User: What surface of the target does this nanobody cover? The target is L-rhamnose mutarotase from Pseudomonadota.

Target: MTRRFCFALDLHDDADLIARYKAWHAPGQVPGPIIRSIREADIQSMEIWQAHDRMFMIMEVGDAFAPDAKAAADAASEDVQAWERLMWEFQKPLPKARPGEKWVAMTRIFTLEEQP

Starting binder: EVQLVESGGGVVQPGGSLRLSCAASGFTFSDDVMYWYRQAAGIERELIASITFGGYTSYVDSVKGRFTISRDNSENTMYLQMNSLRAEDTGLYYCAKAEGASAFSFNIDEVMKYWGQGTLVTVSS

Predicted structure:
């Protein structure tokens, strides 16, 4: 049984920065240790979608996924820290995000499956 | 070995101004996101402002427009300029940093690891 998480985050509204951000996420461009860290956390699928300067991330995780454990592992990994530092050049927190907050968790407000 | 030392607190009348400083050592200051918290008597610390290593600033609504966070990477120092102070701004002010960044840190308060000792700001008529 998988669990789904959805997040929002913006990009700085600069065409060159947006293009560079997308290039970093092209197949084969994300560093191997980052991909391995994601898979080791029992994240079974992850997609990032973009419209203008707004992004949406959806991921499906297995039973072993633990957000606190993933955050602690990231903090201890120099590879993840270097990647996060690079990502901050492009990413812009949402207007309503708490100071320092990046990906903001979203609440599902509609699902067709639960409709009569 | 990470050390954060606040200074600049004091007693000021409502409507007054103060500038707080946070001197940092033991880490690469220019690579980190830095945070200001405050704590009034009897309540939990409140995150009020942040500044990224690229200079992007963010504030909670209660201080937006009155407080300005800034940093000087050449002096390893973060600042908080507080204008138009009110009685409810009274408290201990702390600078803080997390151990490291993660896209999966959904409660930012829980990932703060390093704290200064605090500097007292009293807004009193």
């Amino acid at each position: 049984m998988t669990r789904r998480f959805c997040f929002a985050l913006d990009l700085h509204d600069d065409a060159d920065l947006i293009a560079r951000y997308k290039a970093w996420h092209a197949p084969g461009q994300v560093p191997g240790p980052i991909i391995r860290s994601i898979r080791e956390a029992d994240i079974q699928s992850m997609e990032i979608w973009q419209a203008h300067d707004r992004m949406f991330m959806i991921m499906e995780v297995g039973d072993a996924f633990a957000p606190d454990a993933k955050a602690a592992a990231d903090a201890a990994s120099e590879d993840v820290q270097a990647w996060e530092r690079l990502m901050w050049e492009f990413q812009k927190p949402l207007p309503k995000a708490r100071p320092g907050e990046k990906w903001v968790a979203m609440t599902r407000i509609f699902t067709l499956e639960e409709q009569p | 070995e990470v050390q954060l030392v606040e200074s600049g607190g004091g007693v000021v009348q409502p409507g007054g101004s103060l500038r707080l400083s946070c001197a940092a050592s033991g880490f690469t200051f220019s690579d980190d996101v830095m945070y200001w918290y405050r704590q009034a008597a009897g309540i939990e610390r409140e995150l009020i402002a942040s500044i990224t290593f690229g200079g992007y600033t963010s504030y909670v609504d209660s201080v937006k427009g009155r407080f300005t966070i800034s940093r000087d990477n050449s002096e390893n120092t973060m600042y908080l300029q507080m204008n138009s102070l009110r009685a409810e701004d009274t408290g201990l002010y702390y600078c803080a940093k997390a151990e490291g960044a993660s896209a999966f840190s959904f409660n930012i308060d829980e990932v703060m690891k390093y704290w200064g000792q605090g500097t007292l700001v009293t807004v009193s008529s």

Expert: It covers a helical stretch of the target from Pro67 to Trp88, a loop around Arg98, Pro99 and Gly100, and a hydrophobic patch including Phe7, Ile43 and Met59. Numbering is sequential along each chain, with no antibody scheme. All structures and binding effects here are computed, not measured in a laboratory.

User: The binder's Asp109, in CDR3, forms a salt bridge with target Arg98. So if I introduce Asp109→Gln, does binding go down?

Expert: Yes, predicted binding drops sharply, and the mutant cannot be placed reliably on the target. Glutamine is neutral, so losing the charge pair is the likely cause. The starting design stays.

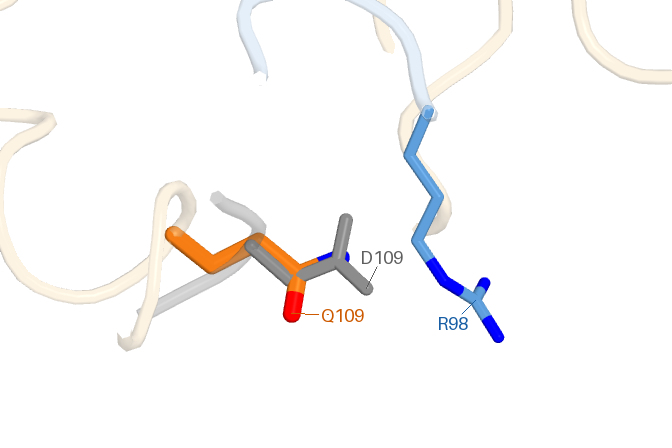
Asp109→Gln beside target Arg98, with the old side chain gray, the new one orange and the target's residues blue. Here and below, any dashes link polar atoms that lie close in one sampled model; some don't hold up in repeat predictions, and the text doesn't count them.

User: Binder Asp31 in CDR1 rests against target Arg85, while Ala103 in CDR3 grazes target Asp74, Glu84 and Trp103. Briefly: Asp31→Glu, Ala103→Phe and Asp109→Tyr together, and binding?

Expert: They severely impair it in the prediction, leaving no dependable binding arrangement, so none is kept. Removing the bridge to target Arg98 may be enough to explain this, but the three effects cannot be separated.

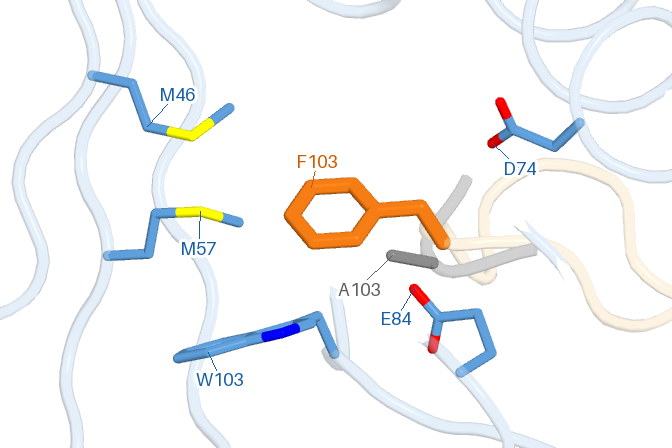
Ala103→Phe with target Met46, Met57, Asp74, Glu84 and Trp103.

User: Binder Ala101 in CDR3 touches target Glu84, and its backbone hydrogen-bonds to Gln81. Determine whether binding rises after Ala101→Leu.

Expert: Yes, predicted binding rises greatly, making this the best design so far. Leucine keeps those contacts and also reaches target Arg85, probably lying along the hydrocarbon stems of the charged side chains. Elsewhere, binder Ala103 gains a backbone hydrogen bond with target Trp103, and binder Phe104 and Phe106 meet target Phe7 and Phe5 respectively, though binder Ser102 lets go of target Ala71 and Asp74.

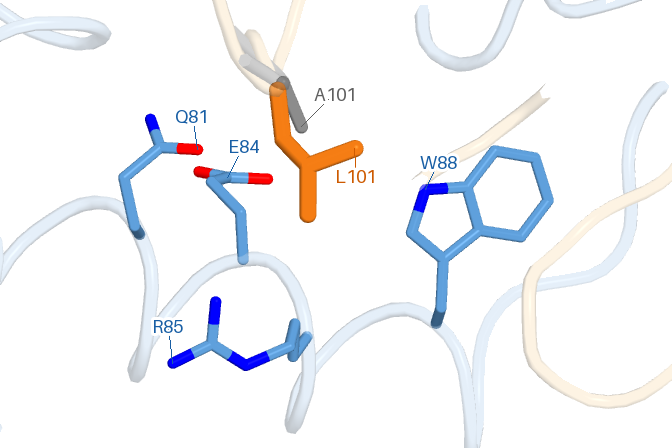
Ala101→Leu with target Gln81, Glu84, Arg85 and Trp88.

User: Tyr59 in CDR2 only brushes target Pro99. Suppose Tyr59→Ile were introduced into that Leu101 binder. What would happen to its binding?

Expert: Probably little change at all is the prediction. Isoleucine makes no lasting contact with the target, and there seems to be little to lose here. Tyr59 stays.

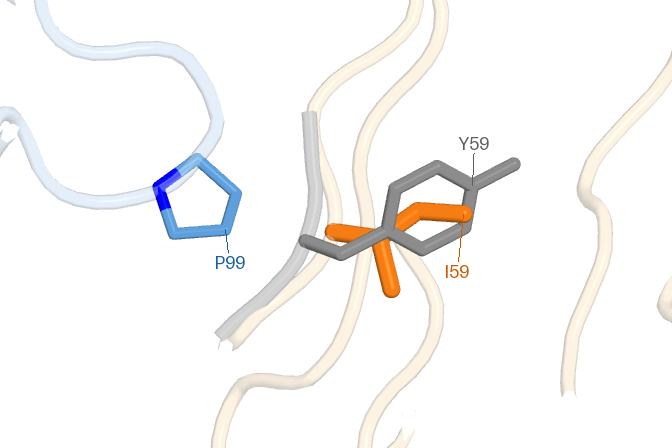
Tyr59→Ile beside target Pro99.

User: Characterise the binding outcome of Tyr59→Phe, which removes only the hydroxyl from that same residue.

Expert: Essentially unchanged binding is predicted, so the swap is not kept. Phenylalanine skims target Pro99 as tyrosine does, and neither hydroxyl nor ring appears important.

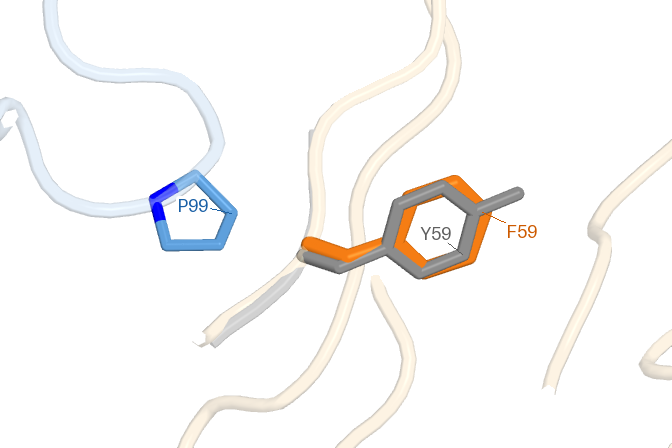
Tyr59→Phe beside target Pro99.

User: Back to binder Asp109, the partner of target Arg98. If we introduced Asp109→Arg, should we expect the binder to improve?

Expert: No, expect a steep decline from the best design so far. Arginine finds no stable partner, and binder Asn107 loses its hydrogen bond to target Arg98. Binder Ser105 gains hydrogen bonds to the backbone of target Lys102 and Trp103, apparently without compensating. Every mutant lacking Asp109 suggests that its negative charge matters, and it stays.

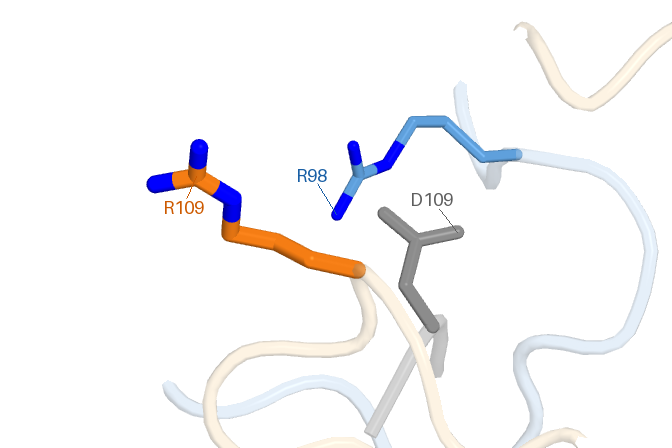
Asp109→Arg beside target Arg98.

User: Binder Phe53 in CDR2 lies against target Arg85 and Trp88. So if I introduce Phe53→Leu, does binding go down?

Expert: No, it is predicted to go up, and this becomes the best design so far. Leucine touches the same residues, perhaps fitting more easily than a rigid ring. Binder Tyr56 also reaches target Lys92, and binder Asn107 moves its hydrogen bond from target Arg98 to Asp68. Some CDR3 packing is lost, so the contacts offer no single explanation.

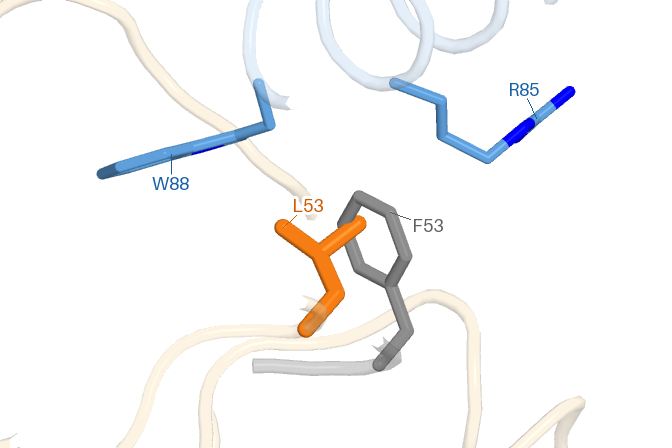
Phe53→Leu with target Arg85 and Trp88.

User: Binder Val111 in CDR3 makes glancing contact with target Ala71. Briefly: Val111→Ala and binding?

Expert: No appreciable effect is computed relative to the Leu53 design. Alanine has no persistent target contact, suggesting that valine contributes little there. The swap is left out.

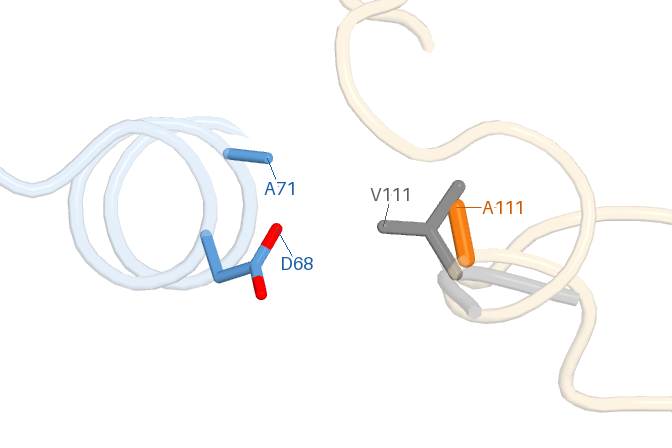
Val111→Ala with target Asp68 and Ala71.

User: Binder Phe106 in CDR3 nestles against target Phe5, Phe7 and Pro67. Determine whether binding rises after Phe106→Tyr.

Expert: No, predicted binding falls. Tyrosine retains only target Pro67, and binder Asn107 loses its hydrogen bond to target Asp68. A hydroxyl is costly to bury without a partner, which may push the ring off this hydrophobic patch. Phe106 stays.

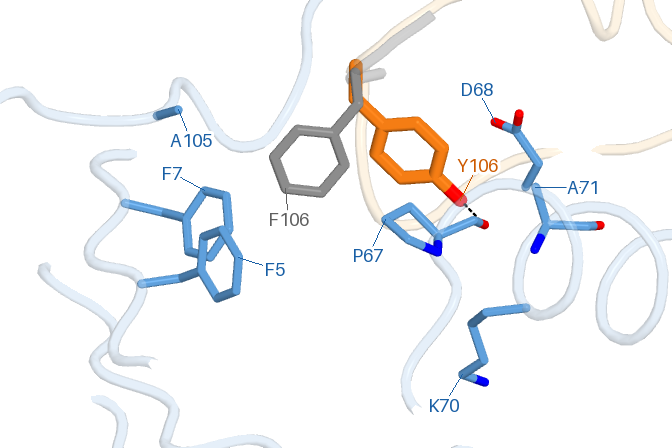
Phe106→Tyr among target residues including Phe5, Phe7, Pro67 and Asp68.

User: Ser105 in CDR3 lightly touches target Gly100, Glu101 and Lys102. Suppose Ser105→His were introduced into the binder. What would happen?

Expert: Little change in binding is expected, and the swap is not kept. Histidine merely grazes target Ala71, seemingly trading one marginal contact for another. The bond from binder Asn107 to target Asp68 disappears here too, so its loss alone probably does not explain the Tyr106 result.

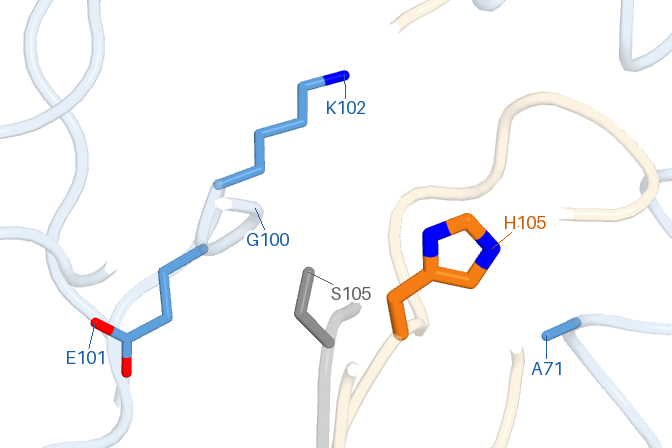
Ser105→His with target Ala71, Gly100, Glu101 and Lys102.

User: Binder Glu110 in CDR3 sits near the like-charged target Asp68, while binder Ser105 and Val111 still make only faint contact. Characterise the binding outcome of Ser105→Asn, Glu110→Lys and Val111→Leu together.

Expert: Improved binding is predicted, and all three enter the best design so far. Asn105 hydrogen-bonds to the backbone of target Gly100, Lys110 forms a salt bridge with target Asp68, and Leu111 settles against target Ala71. Binder Ser58 loosens from target Pro99. Turning repulsion into attraction plausibly helps, but no swap can be credited individually.

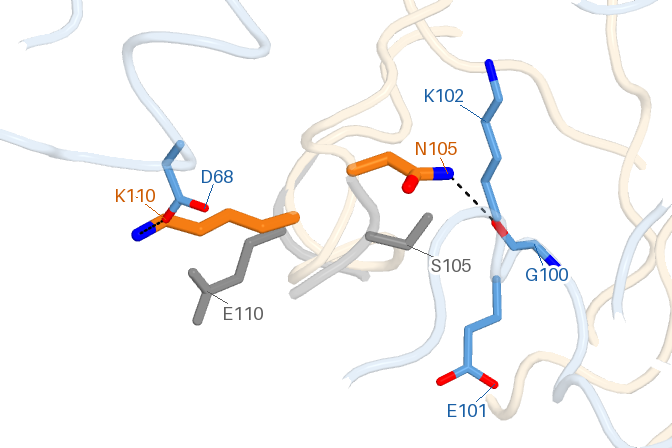
Ser105→Asn and Glu110→Lys with target Asp68, Gly100, Glu101 and Lys102.

User: In CDR2, Ser50 touches target Pro99 and hydrogen-bonds to the Gly100 backbone, and Thr52 meets target Trp88. Binder Phe106 now rests on target Phe7 and Pro67. If we introduced Ser50→Val, Thr52→Gln and Phe106→Tyr, should we expect improvement?

Expert: No, expect a decline, so none is carried forward. Val50 contacts target Pro99 and Gly100 without the hydrogen bond, although binder Gln52 and Ser58 now bond to that backbone. Tyr106 keeps target Phe7 but loses Pro67. Since the tyrosine swap is unfavorable alone, it is a likely contributor, though the others may share the blame.

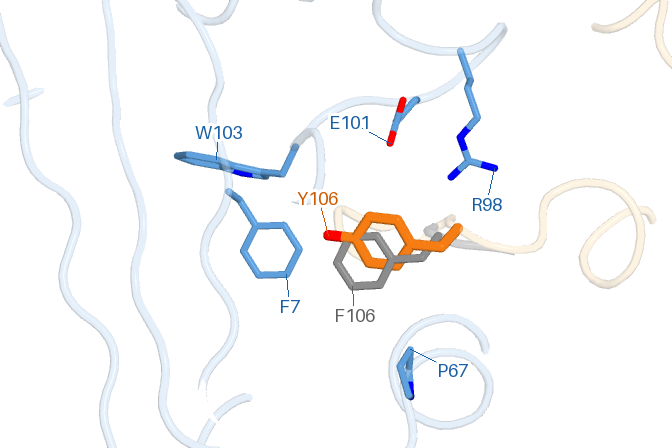
Phe106→Tyr with target Phe7, Pro67, Arg98, Glu101 and Trp103.

User: Binder Asp32 in CDR1 has no regular target contact. In CDR2, Tyr56 lies against target His12, Lys92 and Pro93, and Ser58 skims target Pro93 and Ala97 through Pro99. So if I introduce Asp32→Glu, Tyr56→Asp and Ser58→Lys, does binding go down?

Expert: No, it holds steady in the prediction, and the swaps are not adopted. Glu32 remains unengaged. Asp56 hydrogen-bonds to target His12 and keeps Pro93. Lys58 stretches along target Pro93, Ala97 and Pro99, bonding to the backbone of Leu94 and Pro95. These new bonds may only repay the cost of displacing water, or the swaps may offset one another.

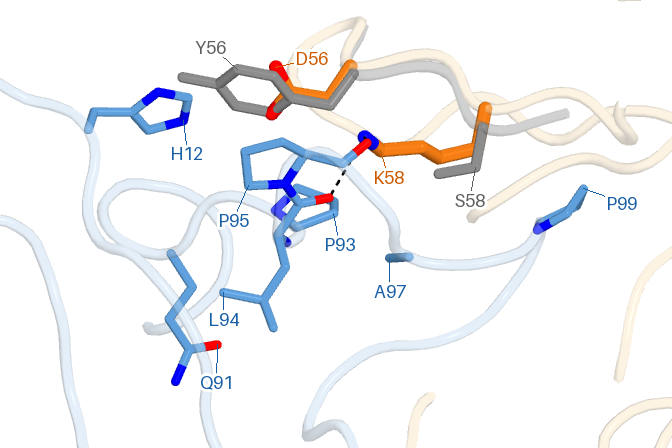
Ser58→Lys and Tyr56→Asp with target residues including His12, Pro93, Leu94 and Pro95.

User: Binder Leu101 leans on target Glu84 and Arg85, with its backbone bonded to Gln81. Briefly: Leu101→His and binding?

Expert: The swap is predicted to impair it. Histidine keeps the backbone bond but loses the side-chain packing, and binder Asp31 loses a salt bridge with target Arg85. Together with the alanine comparison, this suggests a need for both reach and nonpolar character. Leu101 stays.

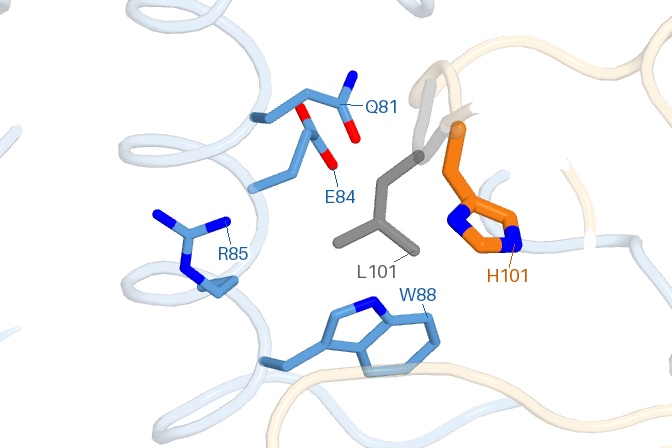
Leu101→His with target Gln81, Glu84, Arg85 and Trp88.

User: Binder Tyr56 still contacts target His12, Lys92 and Pro93. Characterise the binding outcome of Tyr56→Gln.

Expert: Modelled binding is about unchanged. Glutamine keeps target His12 and Pro93 while giving up Lys92, so an aromatic ring seems dispensable here. The best design so far retains tyrosine.

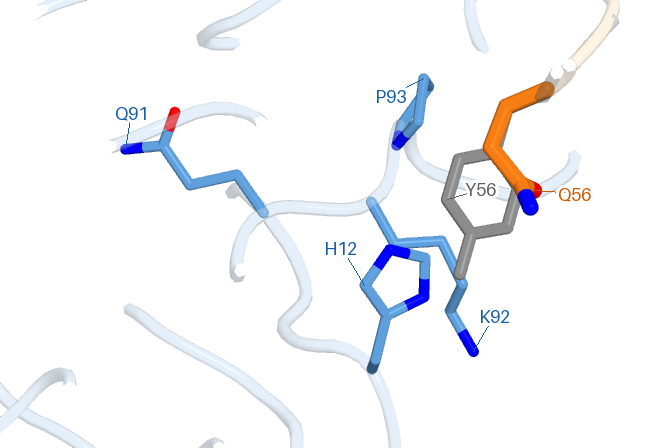
Tyr56→Gln with target His12, Gln91, Lys92 and Pro93.

User: Binder Ala103 is just within reach of target Asp74, Glu84, Lys102 and Trp103. If we introduced Ala103→Glu, should we expect the binder to improve?

Expert: No, expect weaker binding. Glutamate presses against target Glu84, Lys102 and Trp103 and hydrogen-bonds to the tryptophan, but it brings its negative charge close to that of Glu84. Repulsion probably outweighs the added contact, and Ala103 stays.

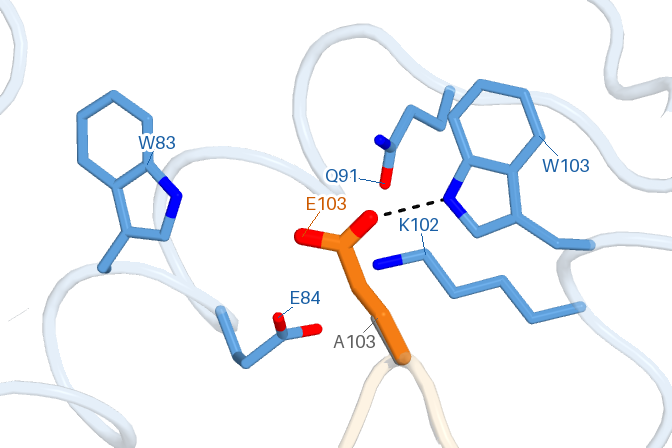
Ala103→Glu with target Trp83, Glu84, Gln91, Lys102 and Trp103.

User: Binder Thr52 touches target Trp88, Asn105 bonds to target Gly100, and Phe106 contacts target Phe7 and Pro67. Determine whether binding rises after Thr52→Asn, Asn105→Pro and Phe106→Trp.

Expert: No, computed binding falls, and none is kept. Asn52 still meets target Trp88, and Trp106 spreads over target Phe5, Phe7, Met59, Phe65 and Pro67. Pro105 touches target Gly100 and Glu101 without the hydrogen bond, while binder Ser102 loses target Ala71 and Asp74. Proline's rigidity or tryptophan's bulk might strain CDR3, but this mutant does not isolate the cause.

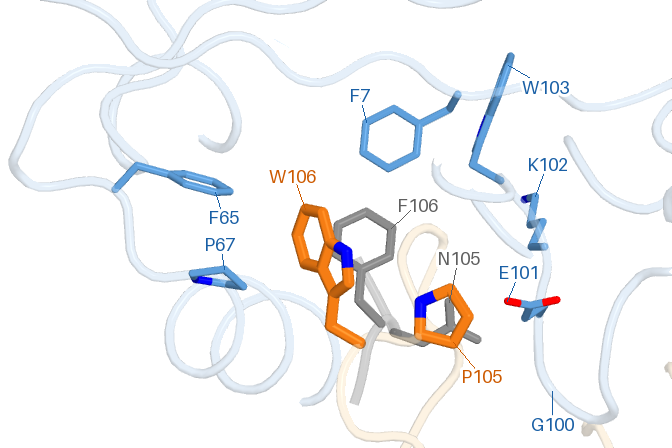
Phe106→Trp and Asn105→Pro with target residues including Phe7, Phe65, Pro67 and Gly100.

User: Which design ranks highest overall?

Expert: The one carrying Phe53→Leu, Ala101→Leu, Ser105→Asn, Glu110→Lys and Val111→Leu. It is predicted to bind far better than the start, and its interface is modelled with confidence.

Its sequence: EVQLVESGGGVVQPGGSLRLSCAASGFTFSDDVMYWYRQAAGIERELIASITLGGYTSYVDSVKGRFTISRDNSENTMYLQMNSLRAEDTGLYYCAKAEGLSAFNFNIDKLMKYWGQGTLVTVSS

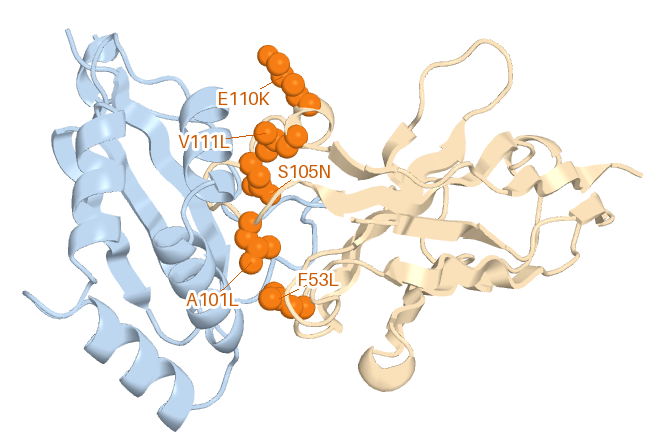
The whole final complex, with the target pale blue, the binder pale orange and the side chains that differ from the start as orange spheres.

User: What does this target want from a binder?

Expert: The predictions favor a CDR3 that combines matched charges with nonpolar packing. The strongest evidence is for aspartate at binder position 109, facing target Arg98, and leucine at 101, against target Glu84 and Arg85. Binder Phe104 and Phe106 cover the hydrophobic patch, although Phe104 is never varied. Binder Asn105, Lys110 and Leu111 are favored as a group, supplying a hydrogen bond to target Gly100, a positive charge by Asp68 and packing at Ala71. In CDR2, leucine at 53 suits target Arg85 and Trp88 better than phenylalanine does, while binder positions 56 and 59 tolerate the swaps tried.

The predictions argue against a neutral or positive residue at binder position 109, alanine or histidine at 101, glutamate at 103 and tyrosine at 106. They favor side chains whose charge and shape suit the local surface over those that simply touch more of it.